Designing a nanobody against the putative monooxygenase ycnE

This site on ycnE, a putative monooxygenase from Bacteroidales, poses a mixed chemical problem. Hydrophobic side chains on helices and strands lie beside polar and charged groups, and a binder has to cover that surface without leaving buried polar atoms short of partners. Every structure and binding outcome described here is a computational prediction, and none comes from an assay.

The target sequence, which may be one domain of the protein: MKRIIRNGLLLCAFCAVLSSVSSCQEKKEAAVAGDTPEVVAKSATVATGEELLIVAHVTVKPEFEAEVIEAFQAVVSETRKEPGNISYNLYQDINDPLKFTFVEEWKSQEAIQSHSASEHFQTFAKAIDGKADLDVSTLKQTF

The starting nanobody: QVQLVESGGGLVQPGRSLRLSCAASGYTSLLLLMAWYRQAPGKQRELVASINFYGFTDYADSVKGRFTISRDNGKNTVYLQMNSLKPEDTAVYYCNVDEEDYWGQGTQVTVSS

Folding the sequences together gives this model.
């Protein structure tokens, strides 16, 4: 009946569905390098009242900085592909280069639970284990 | 070497409150799920409440609305606020991490007049 695919690698078919998110288009004021950064805005969706914000503070141990930053890049890239993710952004403290903050928006609790079970999150969690400290807040908008 | 240390139990009258704490130490991995269980004399250990890394909670029906689980990820510590205590809440309370078969000494909660 159903065939388990052993060679699922070949599917590079993009659903590069650029959803029309006008409100997020404003700007890339990145004064960086002068090249235009590629900003992929997620589609605007109807708010359901189930949306959640995650703020995760990460303090990286100095001896592991390079490999933890590499792990950050991987998890950000894959997480933004999740249909339940509204946004997933990483920020660095302006005074302490070892302090980072994830600011994440999710469609629902179920979306966050799917994220936590994903291969890219499990890989990230394992990669930073013992190399960084995390403090996570999951928030609902009140006003 | 991992260690679970429960505290905050005691003898209280019905209708009173207690706050339990559990410090988890010696773990080298992220603690994805923290929970409180309880065991009354002659009974099996039962789940009371759980809280995952993102703060999503689950409660046994018998404690919903009276007990509140919370955690401090920076300290690897889980708490149980127990309000409106009843005699049937009398048990040894244990914390647990990631559903592993490892248990500390627990903390005794006794609710009686």
């Amino acid at each position: 009946m159903k065939r388990i695919i052993r060679n699922g690698l070949l599917l590079c078919a993009f659903c590069a569905v650029l959803s029309s998110v006008s409100s997020c288009q404003e700007k890339k004021e990145a004064a960086v390098a002068g090249d235009t950064p590629e900003v992929v805005a997620k589609s605007a969706t109807v708010a359901t009242g189930e949306e959640l914000l995650i703020v995760a503070h990460v303090t990286v141990k100095p001896e592991f900085e390079a490999e933890v930053i590499e792990a950050f890049q991987a998890v950000v890239s894959e997480t933004r592909k999740e249909p339940g993710n509204i946004s997933y952004n990483l920020y660095q403290d302006i005074n302490d280069p070892l302090k980072f903050t994830f600011v994440e928006e999710w469609k629902s609790q179920e979306a966050i639970q799917s994220h936590s079970a994903s291969e890219h999150f499990q890989t990230f969690a394992k990669a930073i284990d013992g190399k960084a400290d995390l403090d996570v807040s999951t928030l609902k908008q009140t006003f | 070497q991992v260690q679970l240390v429960e505290s905050g139990g005691g003898l209280v009258q019905p209708g009173r409150s207690l706050r339990l704490s559990c410090a988890a130490s010696g773990y080298t991995s992220l603690l994805l799920l923290m929970a409180w269980y309880r065991q009354a004399p002659g009974k099996q250990r039962e789940l009371v409440a759980s809280i995952n890394f993102y703060g999503f909670t689950d409660y046994a029906d018998s404690v919903k609305g009276r007990f509140t689980i919370s955690r401090d990820n920076g300290k690897n510590t889980v708490y149980l606020q127990m309000n409106s205590l009843k005699p049937e809440d009398t048990a040894v309370y244990y914390c647990n991490v990631d559903e592993e078969d490892y248990w500390g000494q627990g903390t005794q909660v006794t609710v009686s007049s």

Numbering runs sequentially along each chain and follows no antibody scheme. At the start, the binder's CDR2 loop sets F53, Y54 and F56 against the target, while L30 in CDR1 makes a backbone hydrogen bond to target D129. Each trial edits the best design so far, called the reference, and is compared with it.

Trial 1. Does Y54L compromise predicted binding? Result: Yes, severely. In the reference, this CDR2 tyrosine rests against target I54, I112 and V136 and makes a backbone hydrogen bond to T138. With leucine, the binder has no reliable pose. Leucine is hydrophobic but smaller and branched, so it may be unable to fill the space that a flat ring occupies.

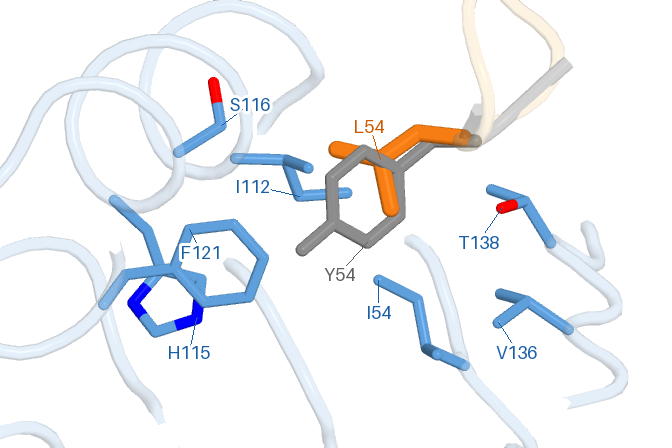
Y54L is laid onto the reference pose, with the old side chain gray, the new one orange and target residues, including I54, I112 and V136, blue. Only one of the repeated predictions is pictured each time, with dashes for its possible hydrogen bonds; a bond that most other predictions lack is treated as absent in the text.

Trial 2. Is predicted binding preserved, improved or reduced following Y54M? Result: Greatly reduced. Methionine is flexible and might be expected to mould itself to target I54, I112 and V136, yet this binder cannot be placed with confidence either. The two edits suggest that position 54 needs the breadth of a ring as well as hydrophobic character.

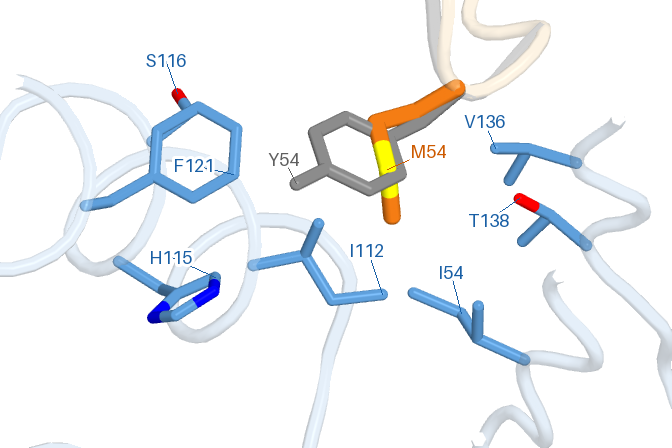
Y54M is laid onto the reference pose near target I54, I112, F121 and V136.

Trial 3. Would F53Y with F56L leave the nanobody binding any differently from the reference? Result: Yes, it is predicted to bind more weakly. Binder F53 normally lies on target L134 and V136, and binder F56 on target L52, Q109, I112 and T138. The variant's pose is uncertain. The added hydroxyl, the lost ring or both could be responsible.

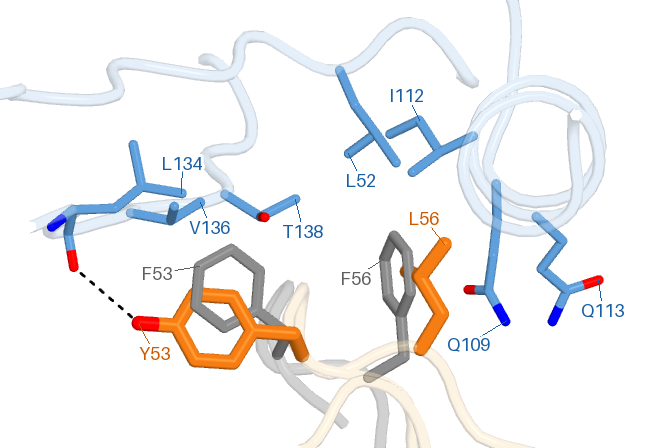
F53Y and F56L are shown with target L52, Q109, I112, L134 and V136.

Trial 4. How does binding shift, if at all, with L30M and Y54R? Result: Predicted binding shifts sharply downward. No dependable pose remains to show whether binder position 30 keeps its hydrogen bond to target D129. Arginine would bring a charge among the nonpolar neighbours of binder Y54, a plausible cause, although the CDR1 edit may contribute. The starting design remains the reference.

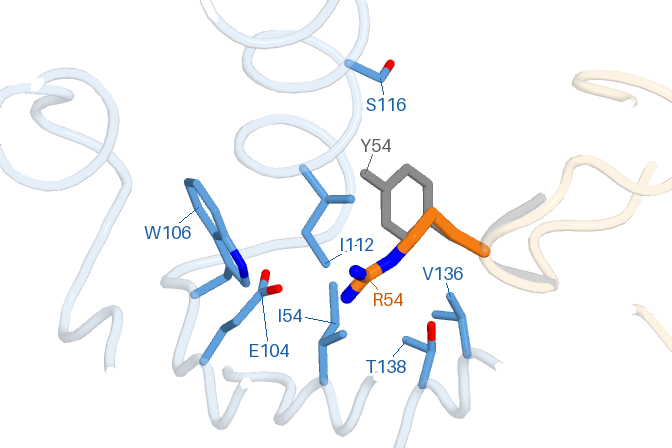
Y54R is laid onto the reference pose among target I54, E104, W106, I112 and V136.

Trial 5. Does Y54F with D98G strengthen binding? Result: Yes, it strengthens predicted binding, and both edits enter the reference. The pose shifts, and binder F54 keeps target I54, I112 and the backbone hydrogen bond to T138 while trading V136 for S116 and F121. A ring without a hydroxyl may settle more easily into these largely nonpolar surroundings. Binder position 98, in CDR3, has no steady target contact before or after, but its change in charge and flexibility could share the credit.

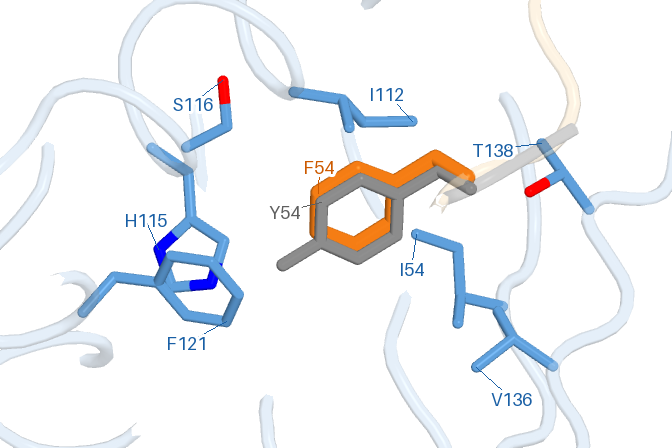
Y54F is shown with the old binder laid onto the new pose, beside target I54, I112, S116 and F121.

Trial 6. Is L31I predicted to strengthen or weaken binding? Result: Neither; it stays about the same, and the reference keeps L31. This CDR1 leucine touches target F121 and A125, whereas isoleucine, in a shifted pose, makes no lasting contact. Those contacts appear dispensable, or else the new pose makes up for them.

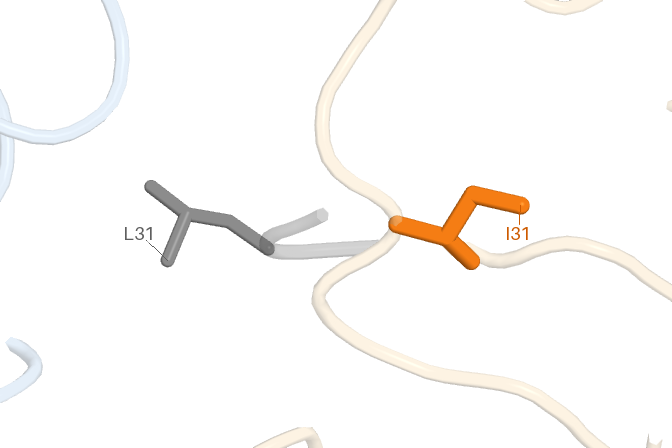
L31I is shown with the old binder laid onto the new pose and no target residue near enough to draw.

Trial 7. Does E99Q compromise predicted binding? Result: Yes, by a wide margin. E99, in CDR3, lies against target N7, and with glutamine there is no trustworthy pose. The edit keeps the side chain's size and removes its negative charge, which suggests a lost attraction to the target's basic N-terminal stretch, including R6.

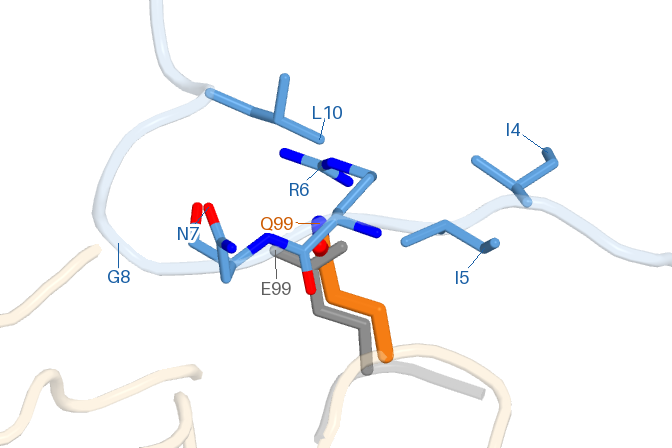
E99Q is laid onto the reference pose near target I5, R6 and N7.

Trial 8. Would S29T leave the nanobody binding any differently? Result: No, essentially no differently in the prediction. S29, in CDR1, only grazes target D129, while threonine, with its extra methyl group, makes fuller contact. A methyl beside a charged residue probably offers little, and the edit is not carried forward.

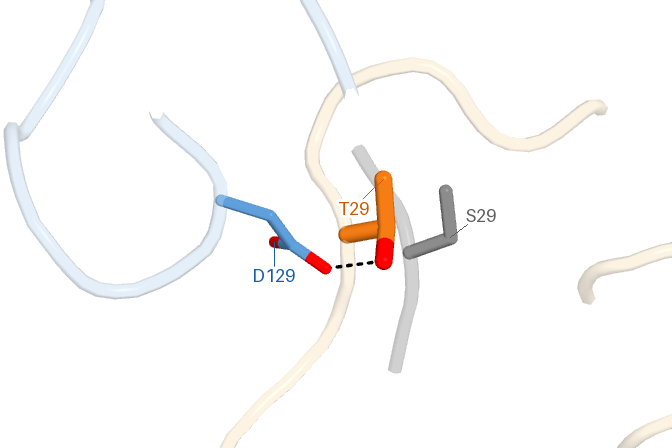
S29T is shown beside target D129.

Trial 9. Is predicted binding preserved, improved or reduced following E99S? Result: Reduced. The pose shifts, and the short serine loses glutamate's contact with target N7 without finding another steady partner. Both neutral replacements do worse than E99, supporting a role for charge, though the contacts do not explain why serine costs less than glutamine.

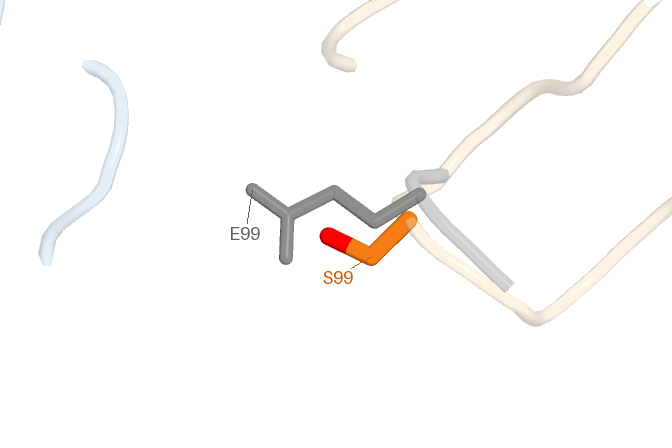
E99S is shown with the old binder laid onto the new pose and no target residue within drawing range.

Trial 10. How does binding shift, if at all, with N52D and F53I? Result: Predicted binding shifts upward, and both CDR2 edits join the reference. Binder N52 brushes target Q113, while D52 has no steady contact. Binder F53 reaches target F121, L134 and V136, while I53, in an altered pose, touches only V136. Thinner contacts do not explain the gain. The compact isoleucine may seat the loop better, or the new charge may help, but neither edit is tested alone.

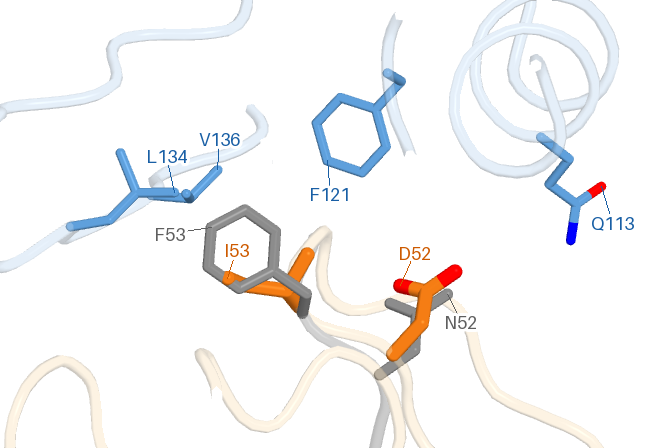
N52D and F53I are shown with target Q113, F121, L134 and V136.

Trial 11. Does L30I strengthen binding? Result: No, predicted binding stays about the same, and L30 is retained. This CDR1 leucine meets target A125, I128 and L134 and makes a backbone hydrogen bond to D129. With isoleucine the pose moves, and only the I128 and L134 contacts persist. Either aliphatic side chain seems adequate for this hydrophobic patch.

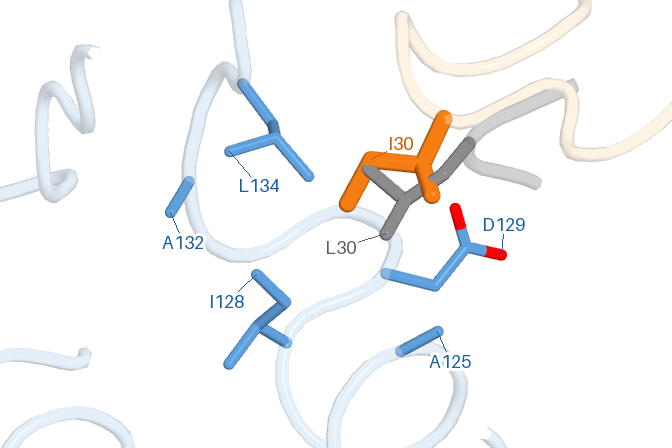
L30I is shown with target A125, I128, D129 and L134.

Trial 12. Is T57P predicted to strengthen or weaken binding? Result: Predicted to strengthen it, so P57 enters the reference. Neither residue at this CDR2 position has a steady hold on the target, but the pose shifts and binder framework residue N73 gains a contact with target D135. Proline restricts the backbone, so it may act indirectly by steadying the loop that carries binder I53, F54 and F56.

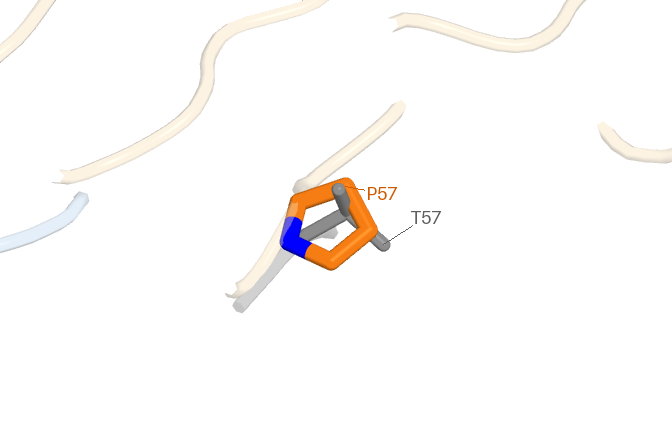
T57P is shown with no target residue close enough to draw.

Trial 13. Does I53Y compromise predicted binding? Result: Yes, heavily. Binder I53 now sits on target L134 and V136. Tyrosine keeps V136 and replaces the packing on L134 with a hydrogen bond to its backbone. As the pose moves, binder L31 gains target F121 and A125, and binder N73 loses target D135. The long, polar-tipped side chain may force a poorer overall fit that the new contacts cannot repay.

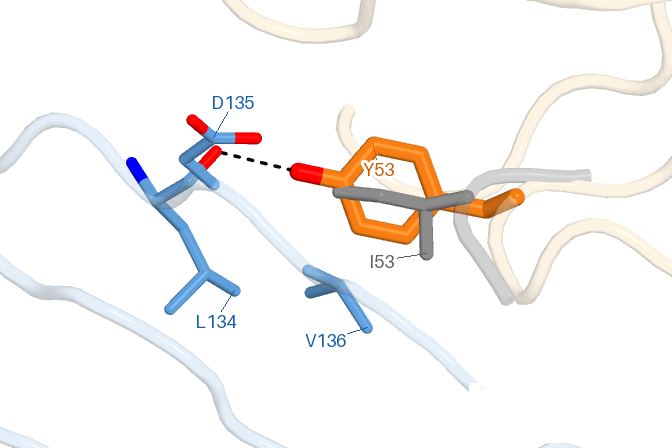
I53Y is shown beside target L134, D135 and V136.

Trial 14. Is predicted binding preserved, improved or reduced following I53L with F54Y? Result: Reduced. Binder L53 keeps target V136 but loses L134. Binder Y54 holds target I54, I112, V136 and the backbone hydrogen bond to T138, but gives up S116 and F121. The shifted pose also separates binder L30 from target A125 and I128 and breaks its hydrogen bond to D129. This fits a preference for phenylalanine at 54, although a second edit again prevents a firm assignment.

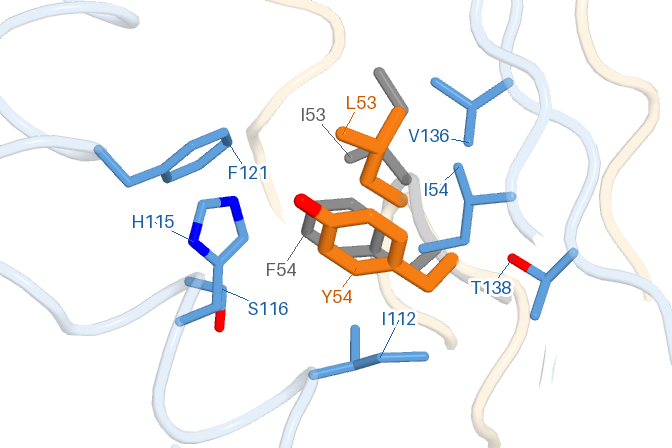
I53L and F54Y are shown with target I54, I112, S116, F121 and V136.

Trial 15. Would G98N leave the nanobody binding any differently from the reference? Result: Yes, it is predicted to bind more strongly, and N98 is carried forward. The pose shifts, but neither residue at this CDR3 position touches the target steadily, so contacts do not account for the gain. Asparagine allows less backbone freedom than glycine and might help position neighbouring E99.

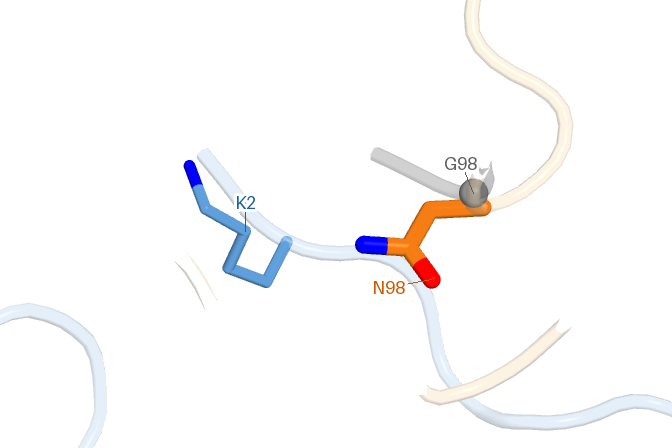
G98N is shown with target K2.

Trial 16. How does binding shift, if at all, with I53K? Result: Predicted binding shifts downward, and I53 stays. In a changed pose, lysine keeps isoleucine's contacts with target L134 and V136 and adds a hydrogen bond to the L134 backbone. Drawing a charged group partly out of water may cost more than that bond returns.

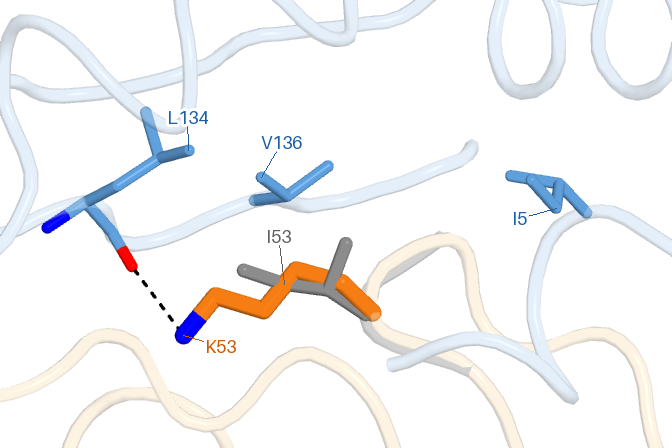
I53K is shown with target I5, L134 and V136.

The best design overall comes from trial 15 and differs from the start by N52D, F53I, Y54F, T57P and D98N. It is predicted to bind far better than the starting nanobody, and its interface is modelled with confidence.

Its sequence: QVQLVESGGGLVQPGRSLRLSCAASGYTSLLLLMAWYRQAPGKQRELVASIDIFGFPDYADSVKGRFTISRDNGKNTVYLQMNSLKPEDTAVYYCNVNEEDYWGQGTQVTVSS

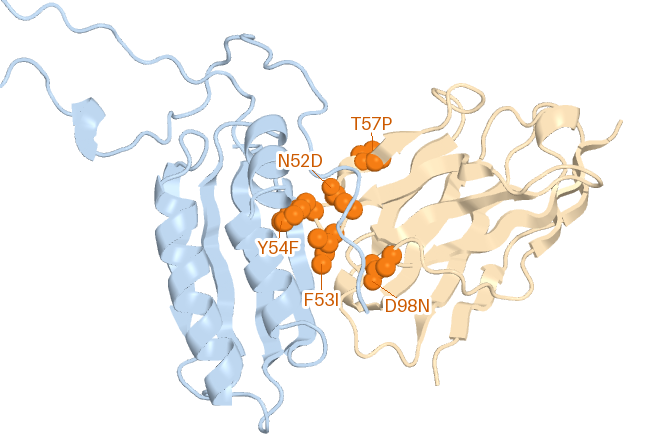
The final complex is shown with the target pale blue, the binder pale orange and the side chains that differ from the start as orange spheres.

For this target, the predictions favor a hydrophobic CDR2 centred on phenylalanine at binder position 54. That ring meets target I54, I112, S116, F121 and V136, with a backbone hydrogen bond to T138. Beside it, a compact isoleucine at binder position 53 suits target L134 and V136. Binder F56 covers target L52, Q109, I112, Q113 and T138, although its need for a ring is never tested alone.

Around this core, the predictions favor leucine or isoleucine at binder position 30, against target I128, and glutamate at binder position 99, which meets target R6 in the final model. Binder T28 forms a backbone-to-backbone hydrogen bond with target G130, binder L32 touches target I5, and binder N73 contacts target D135 and hydrogen bonds to the V136 backbone. Proline at binder position 57 and asparagine at 98 are favored without steady target contact.

The predictions argue against replacing the ring at 54 with leucine, methionine or, probably, arginine, and against removing the charge at 99. They also disfavor tyrosine or lysine at 53, even though each offers the target an extra hydrogen bond.